Student: The target is a bacterial nitric oxide synthase, possibly just one domain of it: MKRVLIAYFSRTGMTEQMAEFIAEGVRLSGNAVDLKKISTIKSEKDLEGYDGYIFGCPTYHKNMTENFKTFLFMAEKAGLKGKAGGAFGSSTHSGEAPGVIFDTMEFVFSMKMTSLGPFDLREKMVDTDEGSKACQDYGRTLGDMLG

The starting design is a 68-residue minibinder: IKERILRVMIVAWDPLIPYLNGYPEIKKKMEEKYDRIMKDPESVSNQEIIDFIREFLKEVWEVIEANQ

Computed backbone of the complex, before any changes:
């Protein structure tokens, strides 16, 4: 049994709902999962001790939110090289935040990224059967990387 | 690949460069490197851009920790 951290920011609750379904997917892979709002993560030490990391932020102004940027670049200090990584978020239009998060984790943190790539889901899809299954599949696939 | 790495650089740069306002020599050094990359990104290797991002983050976090 490995441990996965899902760390996220959510303004309207949509990204939080995604995080909950992704967490269920991780549990379906036979792994433990902690679900944390970034507001509860005070330092890089709070990121230590996990085998996989899934970071979530909604897209605003074609980007992640400012508070999420601060969290993300603090996470570089945690030494995540080689750990499993994934990124997600909800959007109403273009959905760029997961892509930027995913690329940071891959290129700067040197993490081993999920084959599913960054995961953007339109807000209207979050409350659907297809959307919840997609979230669960994302979490399960990340958890399956852990072996 | 290059465009994705440049986007990561810009996303890190904009919110974090103000932390160096009280350290003008370090800030100037970082700005010179950033401006060189932005002027002609095709002349700079992907790894060199990644190395710059890591160097920039290190400088910023050293300043933040020194002020705690």
């Amino acid at each position: 049994m490995k441990r996965v951290l899902i760390a996220y920011f959510s303004r309207t609750g949509m990204t939080e709902q995604m995080a909950e379904f992704i967490a269920e997917g991780v549990r379906l892979s036979g792994n433990a999962v902690d679900l944390k709002k970034i507001s509860t993560i005070k330092s890089e030490k709070d990121l230590e001790g996990y085998d996989g990391y899934i970071f979530g932020c909604p897209t605003y102004h074609k980007n992640m939110t400012e508070n999420f940027k601060t969290f993300l670049f603090m996470a570089e200090k945690a030494g995540l090289k080689g750990k499993a990584g994934g990124a997600f978020g909800s959007s109403t239009h273009s959905g760029e935040a997961p892509g930027v998060i995913f690329d940071t984790m891959e290129f700067v943190f040197s993490m081993k990224m999920t084959s599913l790539g960054p995961f953007d889901l339109r807000e209207k899809m979050v409350d659907t059967d297809e959307g919840s299954k997609a979230c669960q599949d994302y979490g399960r696939t990340l958890g399956d990387m852990l072996g | 690949i290059k465009e994705r790495i440049l986007r990561v650089m810009i996303v890190a740069w904009d919110p974090l460069i103000p932390y160096l306002n009280g350290y003008p020599e370090i800030k100037k050094k970082m700005e010179e490197k950033y401006d060189r990359i932005m002027k002609d990104p095709e002349s700079v290797s992907n790894q060199e851009i990644i190395d710059f991002i890591r160097e920039f983050l290190k400088e910023v976090w050293e300043v933040i920790e020194a002020n705690q």

How does it sit?

Tutor: Every structure and binding effect we discuss is computed, not measured. The binder lays its first and third helices against a mostly helical surface. Its Ile1, Arg4, Ile5 and Ile50 gather around target Phe107, while its Val11, Ala12, Leu16, Leu57 and Trp61 surround target Phe73. Salt bridges link binder Arg4 to target Asp103 and Glu106, and binder Glu65 to target Lys77. Each candidate is compared with the parent, the best design so far.

Student: What does p.Trp61Phe do, in the third helix?

Tutor: It outperforms the starting design in silico and becomes the parent. Phenylalanine gives up tryptophan's hydrogen bond to the backbone of target Phe73 but still rests against Phe73, Met74 and Lys77. The smaller ring may simply fit better.

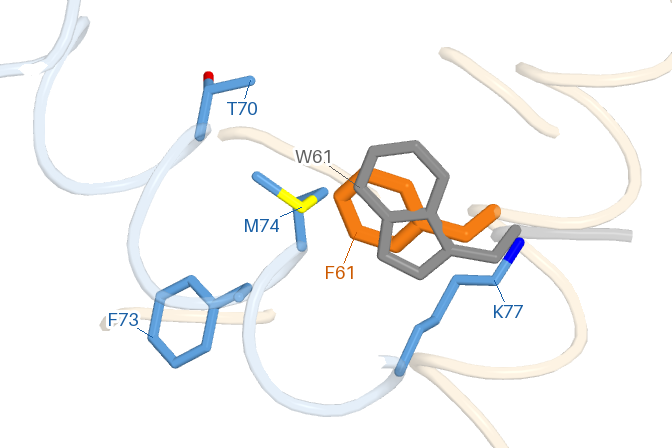
Mutation p.Trp61Phe, with the old side chain gray, the new one orange, and target Thr70, Phe73, Met74 and Lys77 blue. Dashes in these pictures mark polar contacts in a single prediction; a bond that most other predictions lack is treated as absent in the text.

Student: And p.Ile50Tyr with p.Phe61Trp?

Tutor: That candidate comes out far behind in the prediction. Binder Ile50 touches target Phe107 in the parent, but the candidate has no reliable pose to compare. Restoring tryptophan undoes the earlier gain, and tyrosine may add crowding, though its share is unknown.

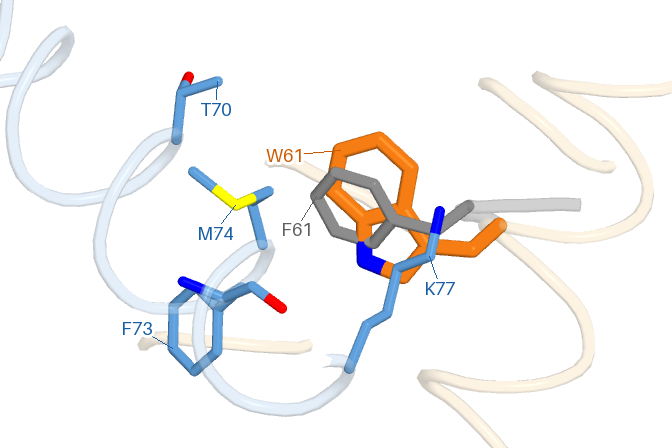
Mutation p.Phe61Trp beside target Thr70, Phe73, Met74 and Lys77.

Student: What about p.Arg4Tyr with p.Arg54Lys?

Tutor: The predicted effect is strongly negative, and the binder cannot be placed with confidence. In the parent, Arg4 pairs with target Asp103 and Glu106, while Arg54 hydrogen-bonds to target Ser110 and the backbone of Phe107 and Val108. Tyrosine lacks the charge and lysine lacks arginine's broad hydrogen-bonding group, so either could matter.

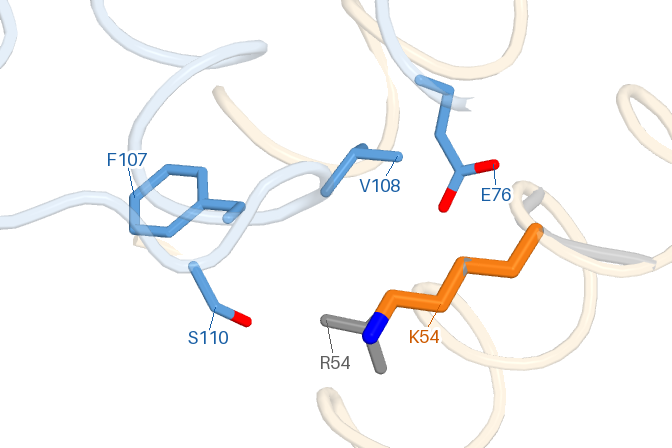
Mutation p.Arg54Lys, overlaid on the parent's pose, with target Glu76, Phe107, Val108 and Ser110.

Student: Suppose p.Arg54Lys comes with p.Ala12Asn instead?

Tutor: This is expected to be a much weaker binder, again with no trustworthy pose. Binder Ala12 lies against target Phe73, where a larger, polar asparagine may be unwelcome. The shared lysine is suspect too, but neither candidate isolates it.

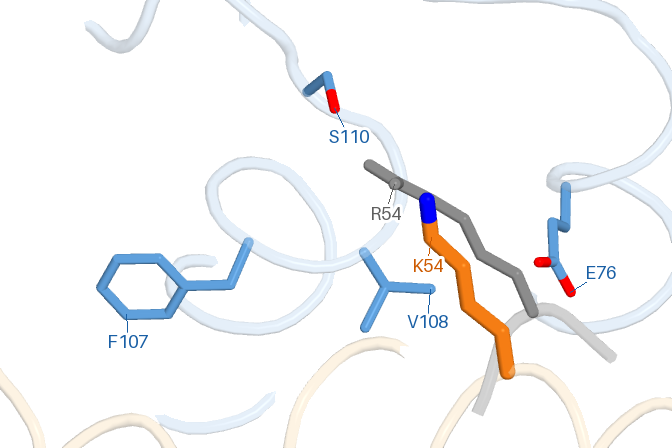
Mutation p.Arg54Lys near target Glu76, Phe107, Val108 and Ser110.

Student: How do p.Val8Tyr and p.Glu65Lys fare?

Tutor: They underperform badly in silico. In the first helix, Tyr8 keeps valine's contacts with target Asp103 and Thr104, hydrogen-bonds to Thr104, and reaches Phe107 and Val108. However, binder Arg4, Arg7 and Val11 each lose some packing, suggesting that the ring displaces the helix. Binder Lys65 forfeits the salt bridge to target Lys77 and finds no steady partner.

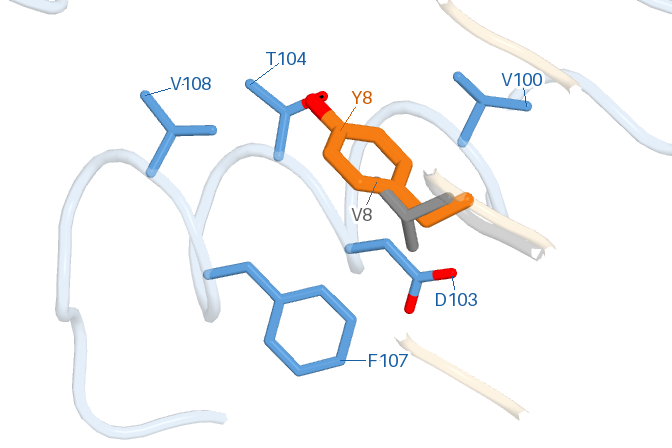
Mutation p.Val8Tyr, with the old binder overlaid on the new pose, near target Asp103, Thr104, Phe107 and Val108.

Student: What happens with p.Val11Ala and p.Leu57Tyr?

Tutor: The prediction puts them far behind. Shortening binder Val11 removes its contacts with target Phe73 and Val100, leaving Lys69. Binder Tyr57 retains target Phe73 and Glu76 and adds Val108, while the packing around Phe73 rearranges. Lost coverage or added bulk could be responsible.

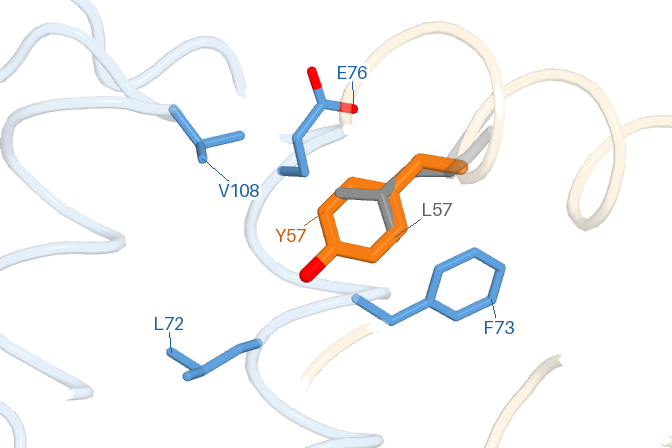
Mutation p.Leu57Tyr among target Leu72, Phe73, Glu76 and Val108.

Student: And p.Ile1Trp alone, in the loop that starts the binder?

Tutor: Its predicted effect is negative. Both side chains lean on target Phe107, so the contacts don't explain the drop.

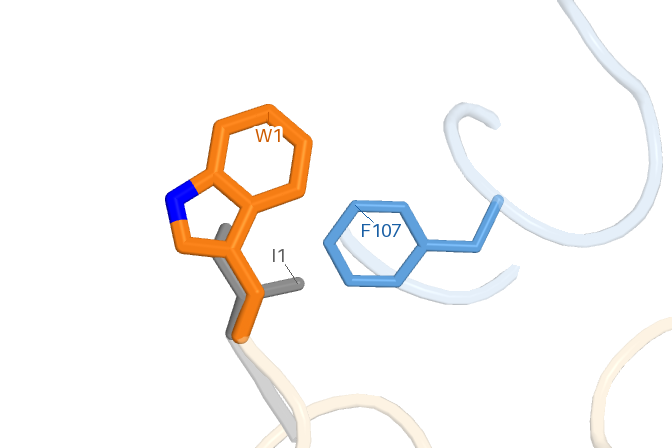
Mutation p.Ile1Trp beside target Phe107.

Student: What about p.Val8Ile with p.Pro15His, both in the first helix?

Tutor: This candidate comes out far ahead in the prediction and becomes the parent, keeping Phe61. Isoleucine extends valine's packing on target Asp103 and Thr104 to the hydrophobic Phe107 and Val108. Where proline only grazes target Glu66 and Lys69, histidine packs against both and hydrogen-bonds to Thr70 and to Glu66's side chain and backbone. Binder Phe61 also gains target Thr70, although some contacts go, including binder Arg4's bridge to target Glu106. Both mutations plausibly help, but the credit cannot be divided.

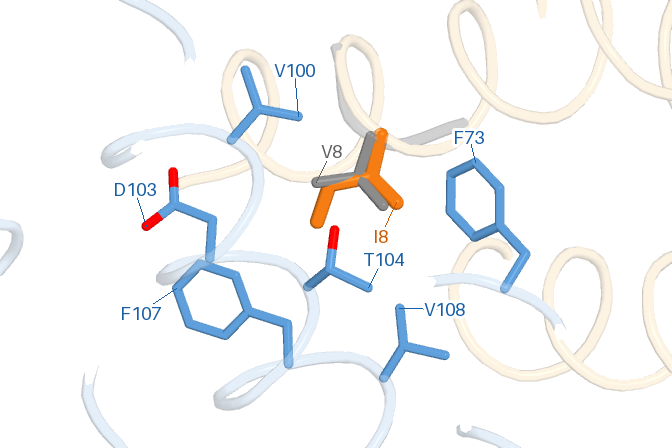
Mutation p.Val8Ile with target Asp103, Thr104, Phe107 and Val108.

Student: From that parent, what does p.Leu57His do?

Tutor: It underperforms in silico. Histidine keeps leucine's contacts with target Phe73 and Glu76 and adds a hydrogen bond to Glu76. Despite some gains elsewhere, binder Val11 and Ala12 lose target Phe73, and binder Ile8 loses target Val108. The polar gains apparently don't repay the lost hydrophobic packing.

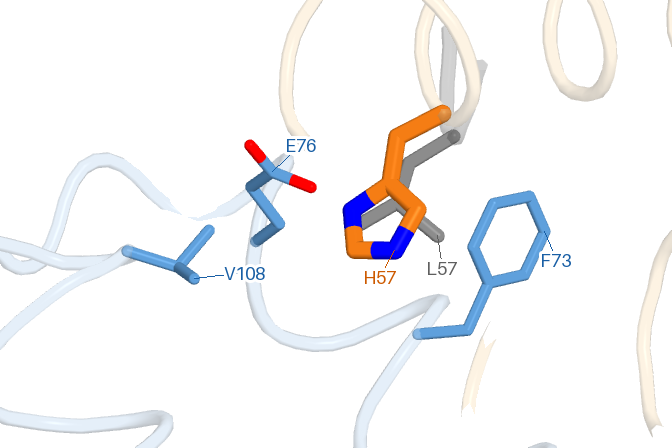
Mutation p.Leu57His near target Phe73, Glu76 and Val108.

Student: And p.His15Ala with p.Phe61Leu?

Tutor: A weaker binder is expected. Alanine touches only target Lys69, giving up histidine's hydrogen bonds to Glu66 and Thr70. Leucine holds target Met74 and Lys77 but loses Thr70 and Phe73. Either loss could account for the result.

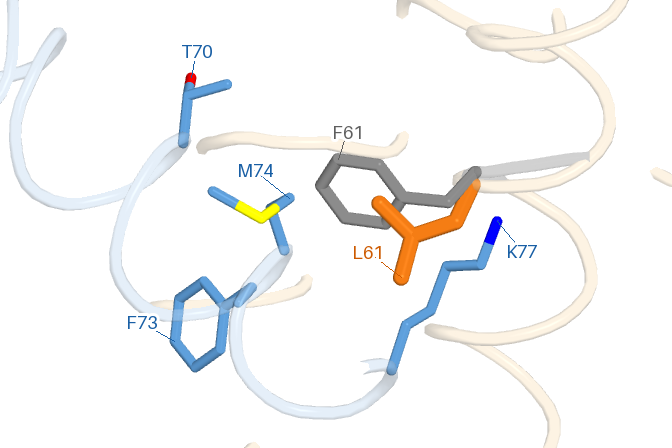
Mutation p.Phe61Leu with target Thr70, Phe73, Met74 and Lys77.

Student: How does p.Ile1Met compare?

Tutor: It comes out level in the prediction, so the parent stays. Methionine covers target Phe107 as isoleucine does, suggesting that another hydrophobic chain of similar size serves here.

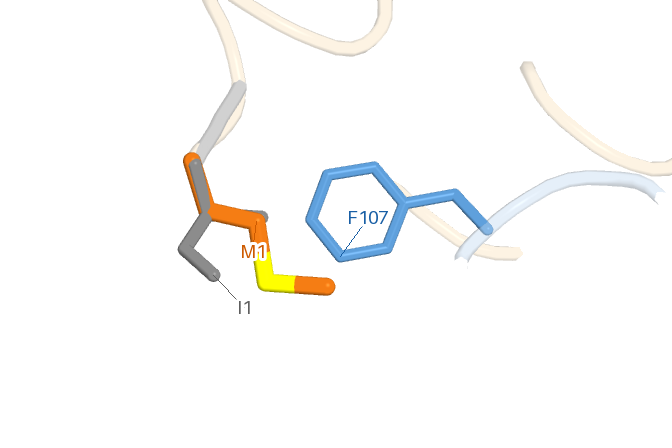
Mutation p.Ile1Met next to target Phe107.

Student: And p.Arg4Lys?

Tutor: The predicted effect is about neutral, and the mutation isn't kept. Lysine still lies against target Asp103 and Phe107, without arginine's salt bridge to Asp103. That bridge seems dispensable when a long, positive side chain remains.

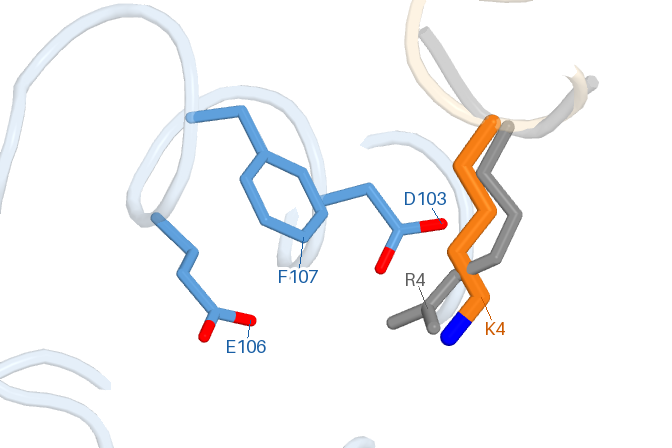
Mutation p.Arg4Lys near target Asp103, Glu106 and Phe107.

Student: What comes of p.Ala12Trp with p.His15Tyr?

Tutor: They underperform by a wide margin in silico. Alanine touches only target Phe73, whereas tryptophan also reaches Met64, Lys69, Leu72 and Thr104, hydrogen-bonding to the last. Yet binder Ile8 loses target Thr104 and Val108, perhaps pushed aside. Tyrosine keeps histidine's hydrogen bond to target Thr70 but not those to Glu66. A residue can gain contacts while the whole design slips.

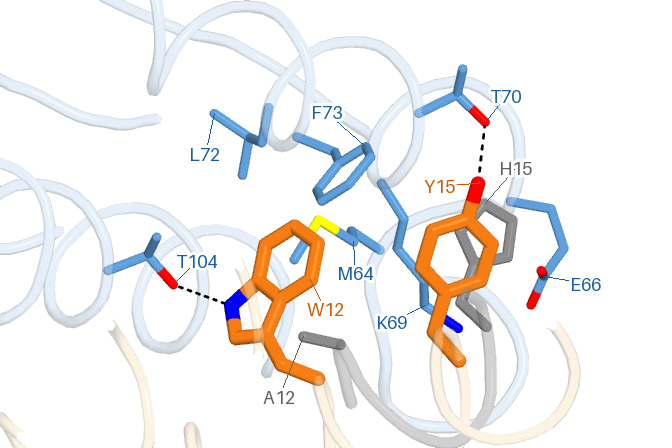
Mutations p.Ala12Trp and p.His15Tyr among target Met64, Glu66, Lys69, Thr70, Phe73 and Thr104.

Student: What about p.Ile50Met and p.Ile53Leu, in the third helix?

Tutor: They fall behind in the prediction. Methionine keeps target Phe107 and adds Val108, but leucine only brushes Val108, which binder Ile53 packs against. Binder Arg54 also loses its hydrogen bond to target Ser110 while regaining one to Phe107's backbone. Side-chain shape may matter here, beyond hydrophobicity.

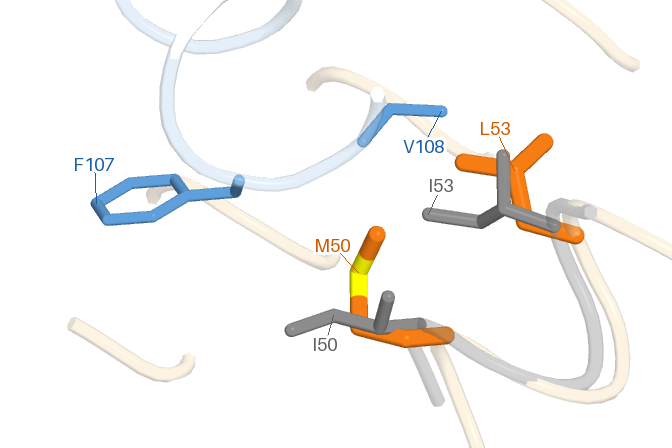
Mutations p.Ile50Met and p.Ile53Leu beside target Phe107 and Val108.

Student: And p.Ile5Tyr with p.Ala12Val?

Tutor: The predicted effect is strongly negative. Each keeps its target partner, Phe107 for position 5 and Phe73 for position 12. However, binder Ile1 loses target Phe107, and binder Ile8 loses target Thr104 and Val108. Extra bulk at either site may shift the first helix.

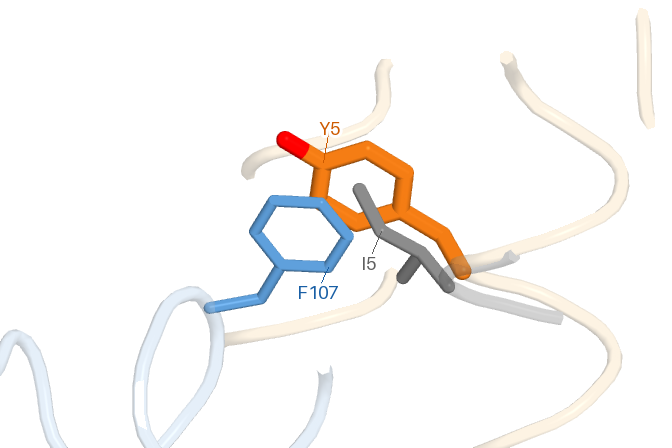
Mutation p.Ile5Tyr beside target Phe107.

Student: How do p.Arg4Ile and p.Ile8Met do?

Tutor: They are expected to give a far weaker binder. No dependable pose emerges, so any reason is tentative. Isoleucine removes a positive charge beside target Asp103, while methionine replaces the branched side chain lying against target Thr104, Phe107 and Val108 with a flexible one.

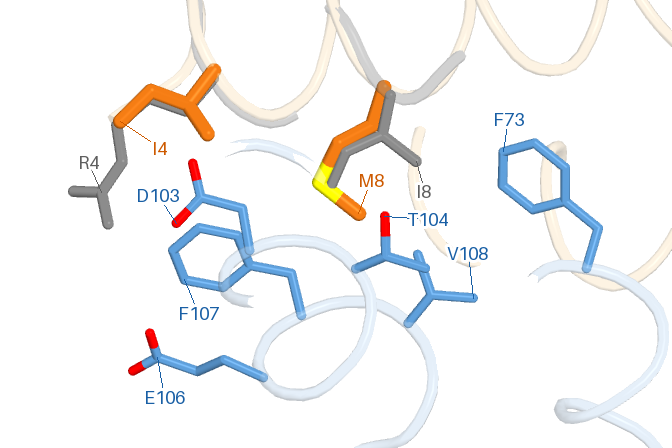
Mutations p.Arg4Ile and p.Ile8Met, overlaid on the parent's pose, with target Asp103, Thr104, Phe107 and Val108.

Student: What about p.Ile1Val with p.Ile50Glu?

Tutor: That candidate roughly matches the parent in silico and isn't carried forward. Both positions still touch target Phe107, and binder Arg54 regains its hydrogen bond to that residue's backbone. Glutamate may pack through its carbon stem while leaving its charge in water.

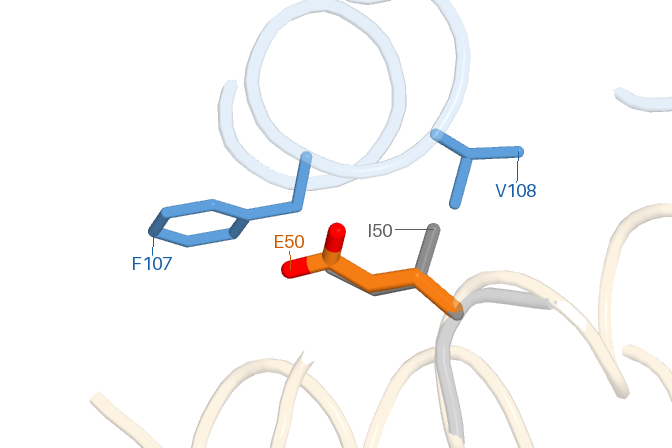
Mutation p.Ile50Glu near target Phe107 and Val108.

Student: And p.Glu65Arg?

Tutor: The prediction is essentially unchanged, and the parent stays. Glutamate bridges to target Lys77 but sits near the like-charged target Glu44. Arginine loses both interactions and puts its own positive charge near Lys77. These effects may offset each other, or the position may contribute little.

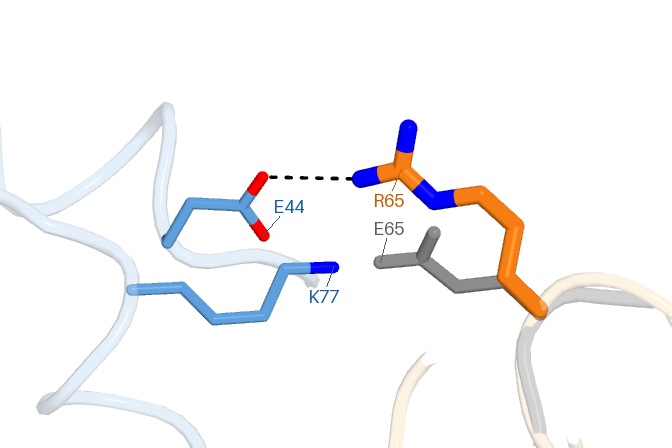
Mutation p.Glu65Arg with target Glu44 and Lys77.

Student: What do p.His15Asn and p.Ile53Trp do?

Tutor: They come out far behind in the prediction, with no convincing placement. Asparagine might not reproduce histidine's hydrogen bonds to target Glu66 and Thr70, and tryptophan might crowd the spot where isoleucine meets target Val108.

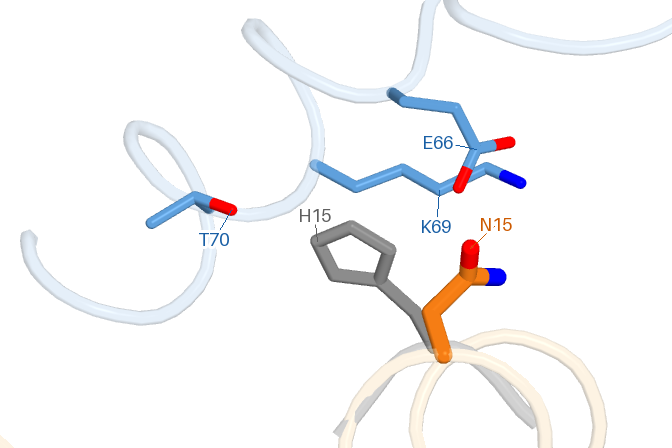
Mutation p.His15Asn, overlaid on the parent's pose, with target Glu66, Lys69 and Thr70.

Student: Which design is best overall?

Tutor: The one carrying p.Val8Ile, p.Pro15His and p.Trp61Phe. It far outperforms the start in silico, and its interface is predicted with confidence.

Its sequence is: IKERILRIMIVAWDHLIPYLNGYPEIKKKMEEKYDRIMKDPESVSNQEIIDFIREFLKEVFEVIEANQ

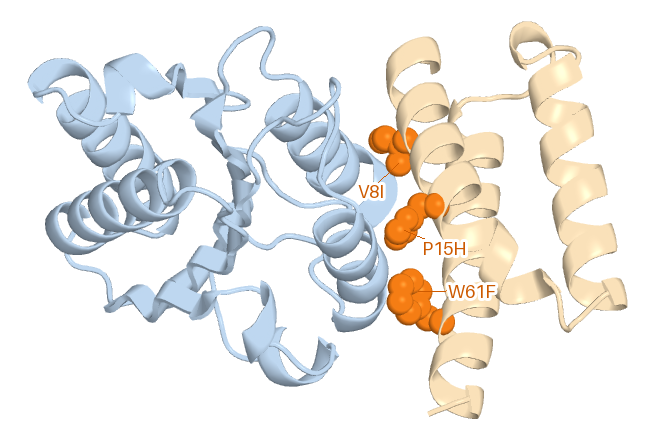
The final complex, with the target pale blue, the binder pale orange, and the mutated side chains Ile8, His15 and Phe61 as orange spheres.

Student: So what does this target want from a binder?

Tutor: The predictions favor closely fitted hydrophobic cover over two target patches. Around target Phe73, that means binder Val11, a small Ala12, Leu57, and phenylalanine in preference to tryptophan at 61. Around target Phe107 and Val108, it means isoleucines at binder positions 5, 8 and 53.

Beside those patches, they favor binder His15 hydrogen-bonding to target Glu66 and Thr70, binder Arg54 reaching target Ser110 and Val108's backbone, and a long positive side chain at binder position 4. Many of these preferences rest on paired mutations, so they remain inferences.

Binder positions 1, 50 and 65 accept some substitutions with little predicted change. The predictions argue against tryptophan at 1 and histidine at 57, and every candidate with a large aromatic at 4, 5, 8, 12, 50, 53 or 57 falls far behind, though always alongside another mutation. Above all, they discourage gaining a new contact at the cost of the packing around it.